# Reading the interface of a minibinder against a YbaK domain

A phenylalanine on a target loop offers an exposed aromatic face, with a patch of lysines on the strands nearby. A binder here has to satisfy both greasy surface and positive charge. The target is the YbaK/prolyl-tRNA synthetase associated domain-containing protein from Enterobacterales, and the binder is an 84-residue minibinder.

Target sequence: MTTDNQPISIHQQLVALLNQEGASYRLMQHPTAGKCEDVSLLRGTALGQGAKALVCKIKGQGVKQHVLAVLSAEKQADLTQVAHYFSASKASLASPLEVDTLTRCVFGAIPPFSFHPELKLIADPYLFENYDEIAFNAGSLESSIILRSEDYLRIARPTLVTFHRQG

Starting binder, the first parent: QRSLEDLDIDDIDDWSVEEIREFVDNNADLFKRYIEEGGDEAVDYVRNVLEFMEERLEKLGVDPKEFFGGSSPAYEEIVEMLDR

Structure prediction before any mutation:
Amino acid sequence: MTTDNQPISIHQQLVALLNQEGASYRLMQHPTAGKCEDVSLLRGTALGQGAKALVCKIKGQGVKQHVLAVLSAEKQADLTQVAHYFSASKASLASPLEVDTLTRCVFGAIPPFSFHPELKLIADPYLFENYDEIAFNAGSLESSIILRSEDYLRIARPTLVTFHRQG
Amino acid sequence: QRSLEDLDIDDIDDWSVEEIREFVDNNADLFKRYIEEGGDEAVDYVRNVLEFMEERLEKLGVDPKEFFGGSSPAYEEIVEMLDR
């Protein structure tokens, strides 16, 4: 429900969702940070529990799909593995304009949740192997959420796909 | 005029060598800003754009290092910034 016919921010939408679903989380404010190492220091969290969210465009073999691909901040994405999961030919990263359209966020501020029906959510299970919580920027570069991994999986319901680069 | 901000990276597969050069020259400041001021996702995006351009040059029979080497300070500077 909006008070003046303006859509609520992604930050507000996310917090409302987590409260509605009874999630266990902490909300933090911090100075502007978009680099995963910097924001991990500000949060007091390990780099590996940081969730990095990339908007991918996947094409070929009759497939055209946008995907929000979530992985541990200590890993790099292998976009070939994302394309293969969808039985497609190639994957590439979406432009800043496409990111704005699909997520209403800038690079670095995208939470690991999709609020757009054309943006499918996948997550790399390595993100959940060593930590019970994940940490991410929550729709702004000045705000972070630290959320229990079990609540993330229950609420966001990502498709689990291993796509982090080995080595 | 093509912009880094609304590029469909797959369109690079249809570019000529001159279109690649013009794109880099016209967007040099944006490339540098994403690398210097952007978060990790912005750097990942820049790397992905460069990868597609380099693959396209190779398909056109052009060694990316020879094409941009010495006579394309924008491209050389961008690659050096990424390697830091």
């Amino acid at each position: 429900m909006t008070t003046d016919n303006q859509p609520i921010s992604i930050h507000q939408q996310l917090v409302a969702l987590l409260n509605q679903e009874g999630a266990s989380y902490r909300l933090m404010q911090h100075p502007t940070a978009g680099k995963c190492e910097d924001v991990s220091l500000l949060r007091g969290t390990a780099l590996g529990q940081g969730a990095k969210a990339l908007v991918c465009k996947i094409k070929g073999q009759g497939v055209k799909q946008h995907v929000l691909a979530v992985l541990s901040a200590e890993k790099q994405a292998d976009l070939t593995q994302v394309a293969h999961y969808f039985s497609a030919s190639k994957a590439s990263l979406a432009s800043p304009l496409e990111v704005d359209t699909l997520t209403r966020c800038v690079f670095g501020a995208i939470p690991p949740f999709s609020f757009h029906p054309e943006l499918k959510l996948i997550a790399d299970p390595y993100l959940f192997e060593n930590y019970d919580e994940i940490a991410f920027n929550a729709g702004s570069l000045e705000s972070s959420i630290i959320l229990r991994s079990e609540d993330y999986l229950r609420i966001a319901r990502p498709t689990l796909v291993t796509f982090h680069r080995q080595g | 005029q093509r912009s880094l901000e609304d590029l469909d990276i797959d369109d690079i597969d249809d570019w000529s060598v001159e279109e690649i050069r013009e794109f880099v020259d016209n967007n040099a400041d944006l490339f540098k800003r994403y690398i210097e001021e952007g978060g990790d996702e912005a750097v990942d995006y820049v790397r992905n754009v460069l990868e597609f351009m380099e693959e396209r040059l190779e398909k056109l029979g052009v060694d990316p290092k020879e094409f941009f080497g010495g006579s394309s300070p924008a491209y050389e500077e961008i690659v050096e910034m990424l390697d830091r």

That phenylalanine is the target's F107, and the lysines include K52, K57, K59 and K90. Every structure here is a computer model, and each verdict on binding is read from those models, not from an experiment. Each mutant is compared with the parent, the best design so far.

## The N-terminal loop, helix 1 and the long helix 3

Problem: The first mutant joins L4Q + D10K. In the binder's loop, L4 sits loosely near the target's S95 and P96. On helix 1, D10 packs on K59 and forms a salt bridge with it. Is predicted binding to the target going down?

Solution: Yes, it goes down, and by a lot, so the parent stays. K10 finds no steady contact, probably because it faces like-charged lysines. Q4 packs on P96 and V106, while neighboring E5 loses its backbone hydrogen bonds to S95 and L97.

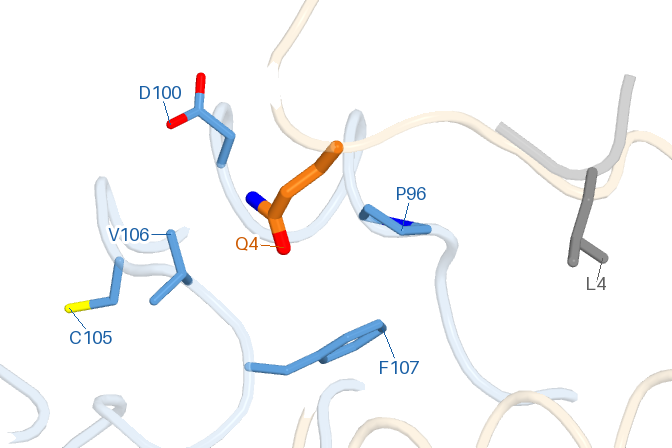
L4Q with target residues P96, V106 and F107 (old side chain gray, new one orange, target residues blue). Here and below, any dashes link polar atoms that lie close in one sampled model; a bond that most other predictions lack is treated as absent in the text.

Problem: The next mutant is D6N + D10W + D40Y + Y45F. Binder D6 packs on L97, and D10 pairs with K59. On helix 3, D40 holds G34 and C36 and packs on K35, while Y45 covers L93 through P96 and F107. Is this mutant predicted to improve on the parent?

Solution: No, the two are roughly equal, and the parent stays. W10 spreads over the strands from K57 to K59 and K90 to S92, Y40 reaches K52, A53, L54 and G108, and N6 and F45 keep their partners' contacts. The added aromatic surface may offset the lost charge pairing.

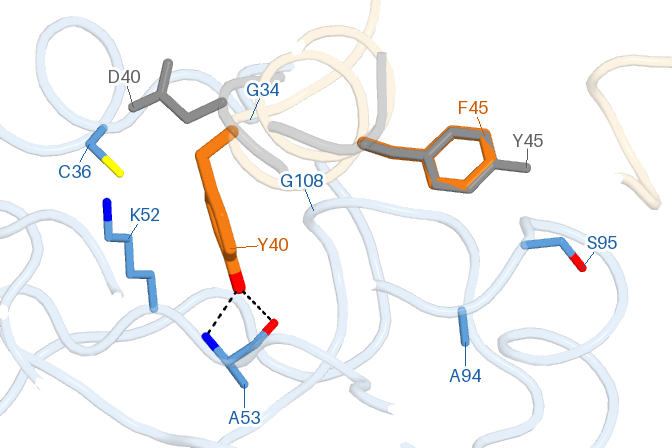
D40Y and Y45F beside target residues G34, C36, K52, A53 and G108.

Problem: Now D6N + N48S. D6 packs on the target's L97, and helix 3's N48 packs on L93 and hydrogen-bonds to its backbone. Up, down or flat for predicted binding?

Solution: Down, so the parent stays. N6 still packs on L97, but S48 only packs on L93. The shorter serine probably can't replace asparagine's hydrogen bond, though F52 also loses its packing on S92.

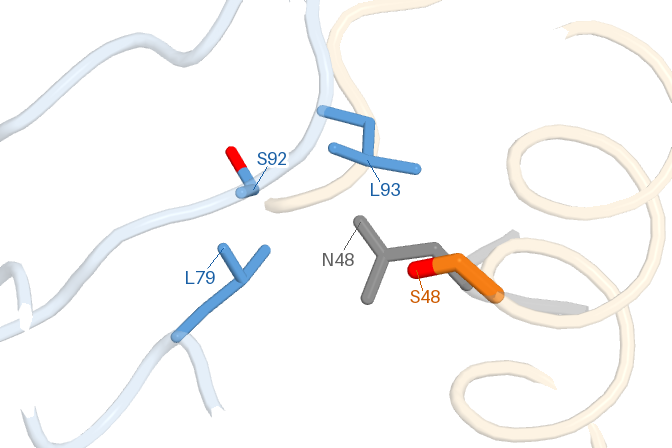
N48S near target residues L79, S92 and L93.

Problem: Y45V + F52E changes two aromatics on helix 3. Y45 covers the target's L93, A94, S95, P96 and F107, and F52 packs on S92. Does the model show this mutant weakening or strengthening the association?

Solution: It weakens it greatly, and the parent stays. V45 keeps only L93 and F107, which fits a side chain too small for the surface. E52 gains a salt bridge with K90, apparently not enough to compensate.

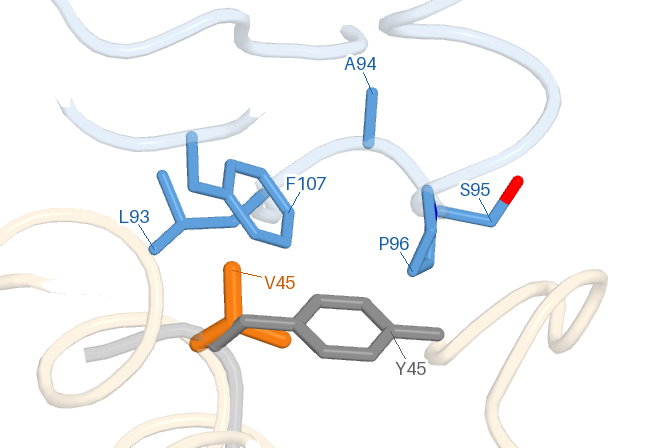
Y45V facing target residues L93, A94, S95, P96 and F107.

## The loop tip and helix 2

Problem: D6E + Y34F makes two conservative swaps. Binder D6 packs on the target's L97, and Y34, on helix 2, packs on P96. Is the predicted association disrupted?

Solution: No, it is essentially unaffected, and the parent stays. E6 and F34 keep those contacts, and F52 gains K90. Charge survives at one position and the aromatic ring at the other, which probably explains the tie.

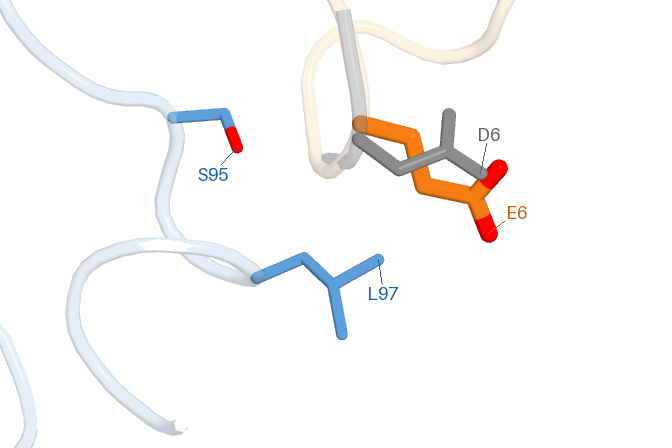
D6E near target residues S95 and L97.

Problem: D6E + L7A + D10R + I35L follows. D6 packs on the target's L97 and D10 pairs with K59, while binder L7 and I35 have only loose contacts. Does predicted binding go down?

Solution: Yes, it drops, and the parent stays. R10 packs on K57, K59, K90 and S92, but its positive charge probably repels the lysines. D8 also loses its salt bridge with K59. E6 still packs on L97, and A7 and L35 remain loosely placed.

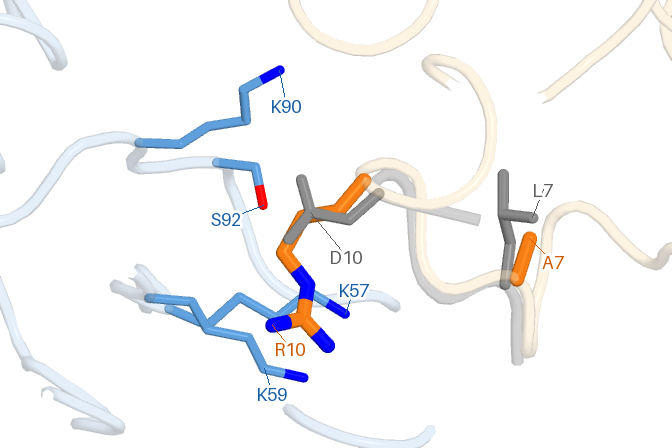
D10R and L7A with target residues K57, K59, K90 and S92.

Problem: I9L + D40R + E41K + Y45D spans helices 1 and 3. Binder I9 packs on the target's S92, D40 holds G34 and C36, E41 packs on K52, L54 and F107, and Y45 covers L93 through P96 and F107. Is the mutant predicted to improve on the parent?

Solution: No, it is a large step backward, and the parent stays. The model can't place this mutant reliably, so there are no new contacts to read. Two positive charges near target lysines, plus a lost aromatic, offer a plausible cause.

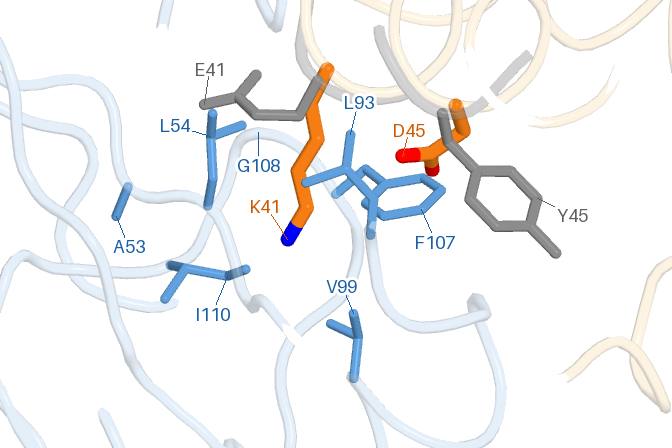
E41K and Y45D over target residues A53, L54, L93, F107 and I110.

Problem: L4T + E5M + I9H + Y34L comes next. Binder L4 sits loosely by the target's S95 and P96, E5 makes backbone hydrogen bonds to S95 and L97, I9 packs on S92 and Y34 on P96. Up, down or flat for predicted binding?

Solution: Down, and the parent stays. M5 loses both backbone bonds and only hovers near P96 and L97. T4 has no steady contact, H9 stays on S92, and L34 moves to F107. The lost backbone pairing is a likely contributor.

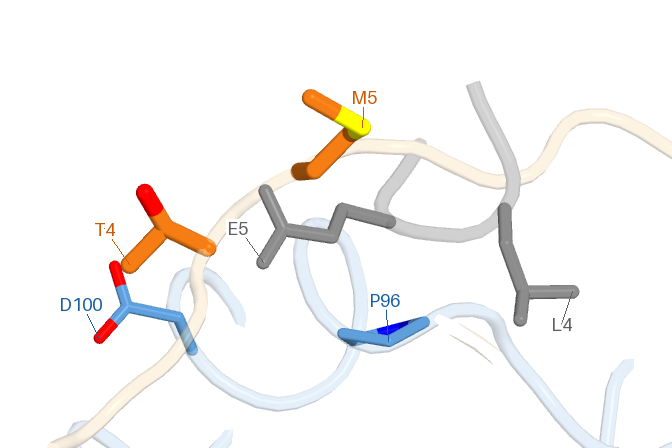
E5M and L4T near target residues P96 and D100.

Problem: E5L + D10M puts two hydrophobic side chains where acids were. E5 holds the target's S95 and L97 through its backbone, and D10 pairs with K59. Does the model show a weaker or stronger association?

Solution: Stronger, so both swaps carry forward in a new parent. L5 keeps the backbone bonds and adds packing on P96. M10 lies across K57 to K59 and K90 to S92, and Y34 now also reaches F107. Greater hydrophobic contact probably outweighs the lost salt bridge.

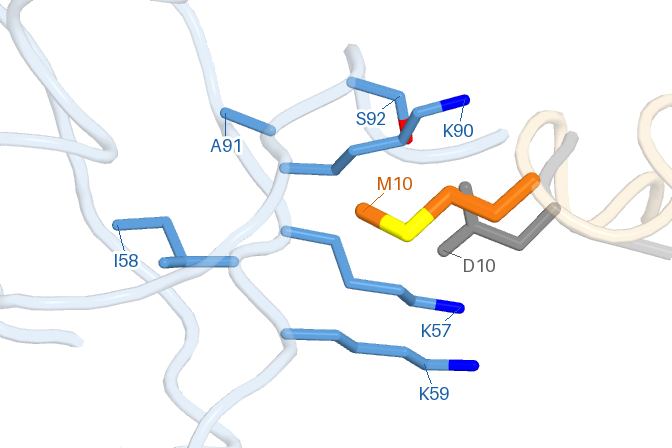
D10M across target residues K57, I58, K59, K90, A91 and S92.

## The helix 3 face over F107

Problem: D40N + E41K + A42Q + Y45F rewrites much of helix 3. D40 holds the target's G34 and C36, E41 packs on K52, L54 and F107, A42 on F107, and Y45 on L93 through P96 and F107. Is the predicted association disrupted?

Solution: Yes, severely, and the parent stays. N40, K41 and Q42 have no steady contacts, and F45 touches only P96 and L97. A lysine facing K52 is a likely problem, though the swaps can't be separated.

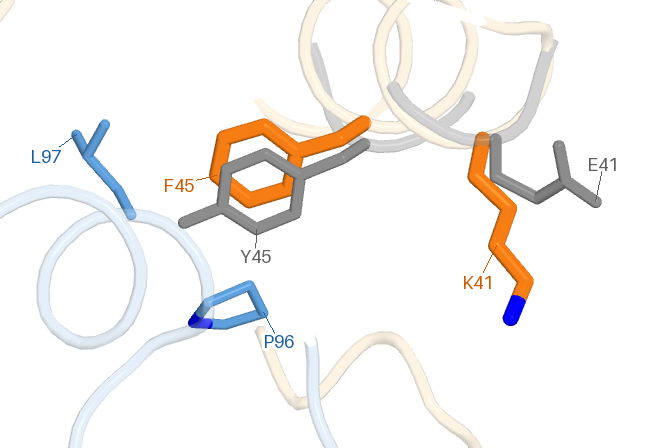
Y45F and E41K near target residues P96 and L97.

Problem: D6L + M10Q + D40S + F52L mixes loop and helix positions. Binder D6 packs on the target's L97, M10 spans K57 to K59 and K90 to S92, D40 holds G34 and C36 and packs on K35, and F52 packs on S92. Does predicted binding go down?

Solution: Yes, by a wide margin, and the parent stays. L6 keeps L97 and S40 keeps its hydrogen bonds, but Q10 packs only on K59 and K90, and L52 sits loosely. Lost hydrophobic contact is the likeliest visible reason.

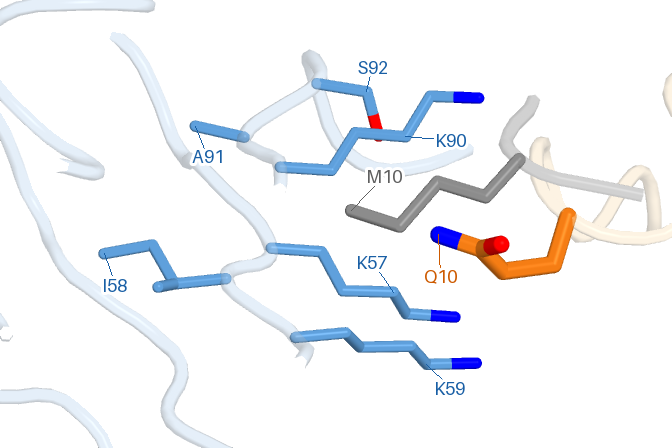
M10Q with target residues K57, I58, K59, K90, A91 and S92.

Problem: D13Y + Y34H + E41Y + E51Q touches three helices. Binder D13 forms a salt bridge with the target's K90, Y34 packs on P96 and F107, E41 on K52, L54 and F107, and E51 pairs with R165. Is this mutant predicted to beat the parent?

Solution: No, they come out about equal, and the parent stays. Y41 packs on L54, F107 and I110 and hydrogen-bonds to V55's backbone; Y13 packs on K90. These gains may balance the losses at H34 and Q51 and D44's lost salt bridge with K52.

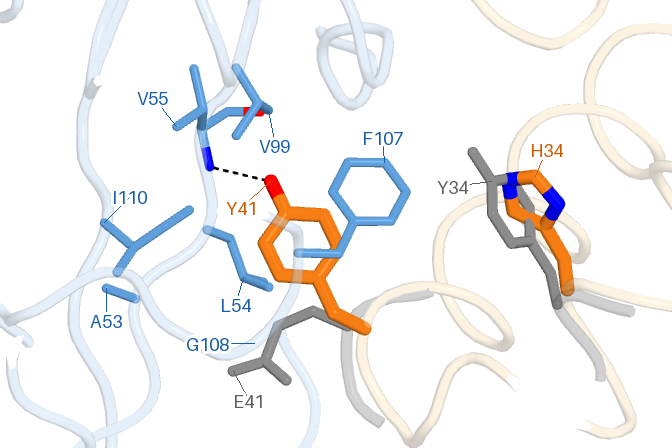
E41Y and Y34H around target residues L54, V55, F107 and I110.

Problem: E41Q + A42V sits directly over the target's F107. E41 packs on K52, L54 and F107, and A42 packs on F107. Up, down or flat for predicted binding?

Solution: Flat, so the parent stays. Q41 packs on L54 and F107 and hydrogen-bonds to A53's backbone, while V42 stays on F107. That new bond may offset D44's lost salt bridge with K52.

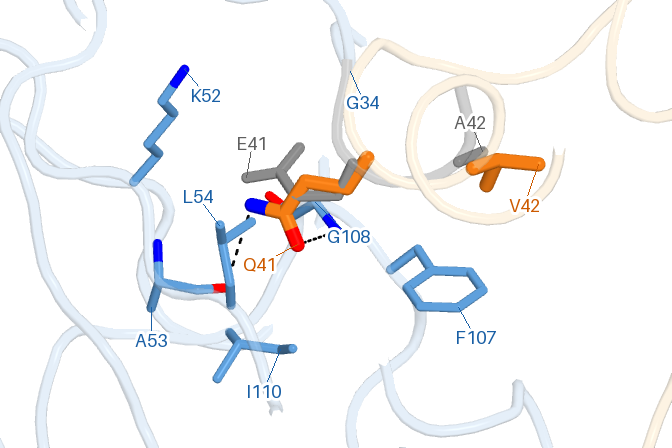
E41Q and A42V near target residues K52, A53, L54 and F107.

Problem: D6Q + D8N + N48D + E55P combines four swaps. Binder D6 packs on the target's L97, D8 pairs with K57 and K59, N48 holds L93, and E55 touches nothing steadily. Is the modelled association weaker or stronger?

Solution: Weaker, and the parent stays. Q6 and D48 keep their contacts and P55 makes none, but N8 only hovers near K57. Neutral asparagine can't form the salt bridges, which probably contributes.

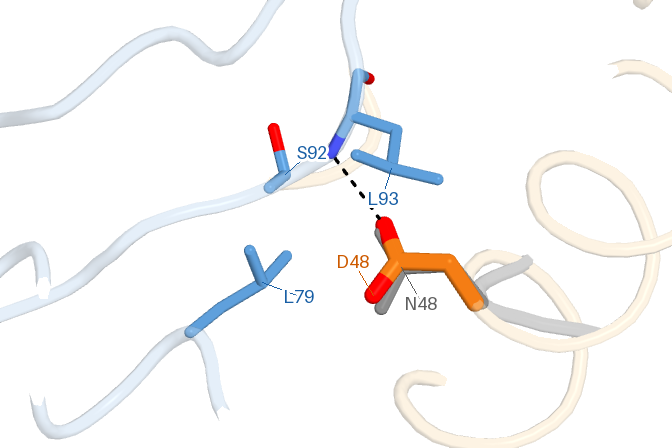
N48D beside target residues L79, S92 and L93.

Problem: D8S + E41M removes two acids. Binder D8 pairs with the target's K57 and K59, and E41 packs on K52, L54 and F107. Does this disrupt the predicted association?

Solution: No, it holds level, and the parent stays. S8 hydrogen-bonds to K57, and M41 keeps E41's contacts and adds G108. Methionine's hydrophobic reach may make up for the lost charge pairs.

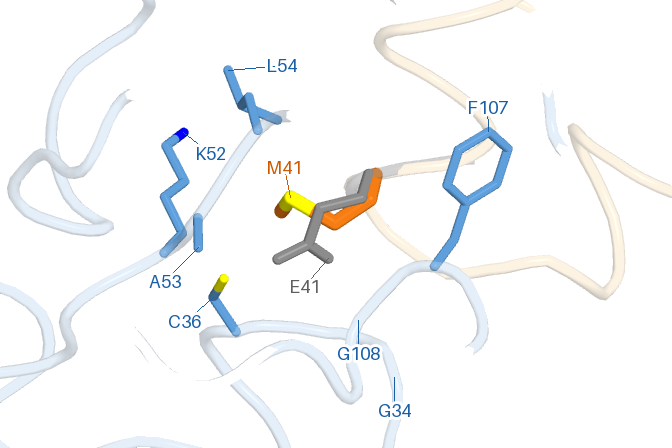
E41M near target residues K52, L54, F107 and G108.

## The turn into helix 3, and its far end

Problem: I35V + G39P + F68R + Y75M includes two distant positions. Binder G39 sits loosely by the target's G34 and K35, while I35, F68 and Y75 have no steady contacts. Does predicted binding go down?

Solution: No, it goes up, and all four swaps carry forward in a new parent. P39 packs on G34, F107 and G108, and the backbones of V35 and G38 hydrogen-bond to K35. Proline's extra nonpolar surface probably helps; R68 and M75 touch nothing, so their share is unknown.

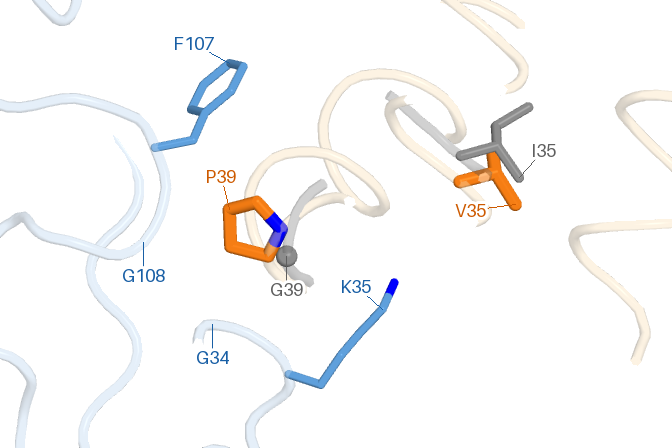
G39P and I35V near target residues G34, K35, F107 and G108.

Problem: Y45L + R47Q + N48F + F52I changes helix 3 again. Binder Y45 covers the target's L93 through P96 and F107, N48 holds L93, F52 packs on S92, and R47 is loosely near Q76. Is the mutant predicted to improve on the parent?

Solution: No, it is a step backward, and the parent stays. L45 loses A94 and S95, I52 has no steady contact, and Q47 remains loose. F48 packs on L79, S92 and L93 but can't hydrogen-bond as asparagine did, a plausible part of the cost.

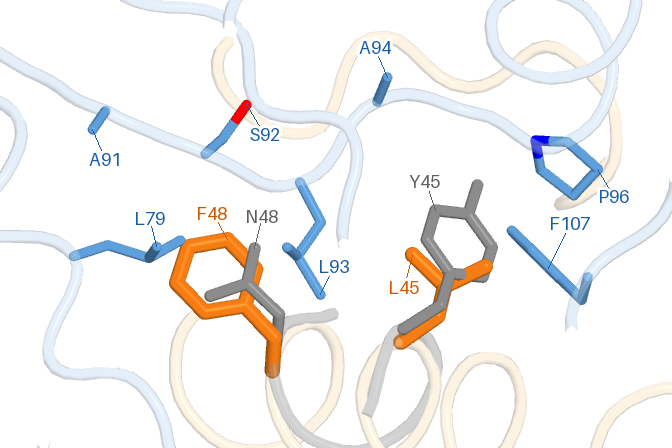
Y45L and N48F with target residues L79, S92, L93, P96 and F107.

The overall best is therefore the parent carrying E5L + D10M + I35V + G39P + F68R + Y75M, predicted to be far better than the start.

Final binder: QRSLLDLDIMDIDDWSVEEIREFVDNNADLFKRYVEEGPDEAVDYVRNVLEFMEERLEKLGVDPKEFRGGSSPAMEEIVEMLDR

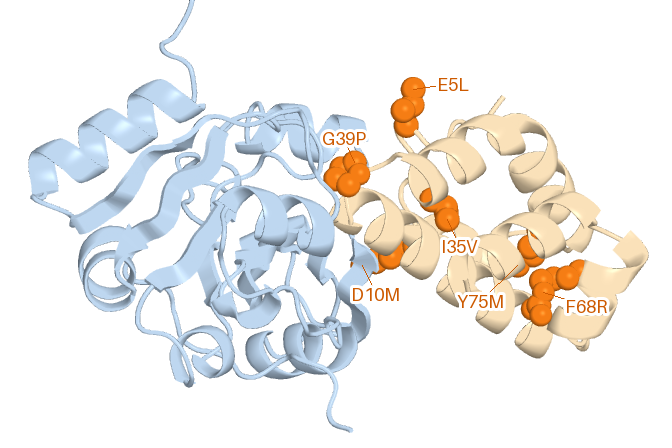
The whole final complex, target pale blue and binder pale orange, with side chains that differ from the start as orange spheres.

## What this target wants from a binder

The predictions favor a broad aromatic at binder position 45, over the target's L93 to P96 and F107. Phenylalanine can hold the same contacts as tyrosine, but valine, leucine and aspartate all appear in weaker mutants. Position 52 also favors phenylalanine, although its replacements were never tested alone.

Position 10 favors a long hydrophobic side chain across the lysine-bearing strands. Methionine is in the best design and tryptophan holds level, while lysine, arginine and glutamine all occur in losing mutants. Position 5 favors leucine that keeps its backbone paired with L97.

Asparagine looks best at position 48, and aspartate at 40 is the safe choice, though tyrosine is tolerated there in one combination. Position 41 is flexible: glutamate, glutamine, tyrosine and methionine all hold up, but lysine appears only in large losses. Proline at 39 looks useful beside F107, with its exact share unresolved.

Above all, avoid adding positive charge opposite K52, K57 and K59. Acids at positions 8, 13 and 44 suit the lysines, but the level mutants suggest that no single salt bridge is indispensable.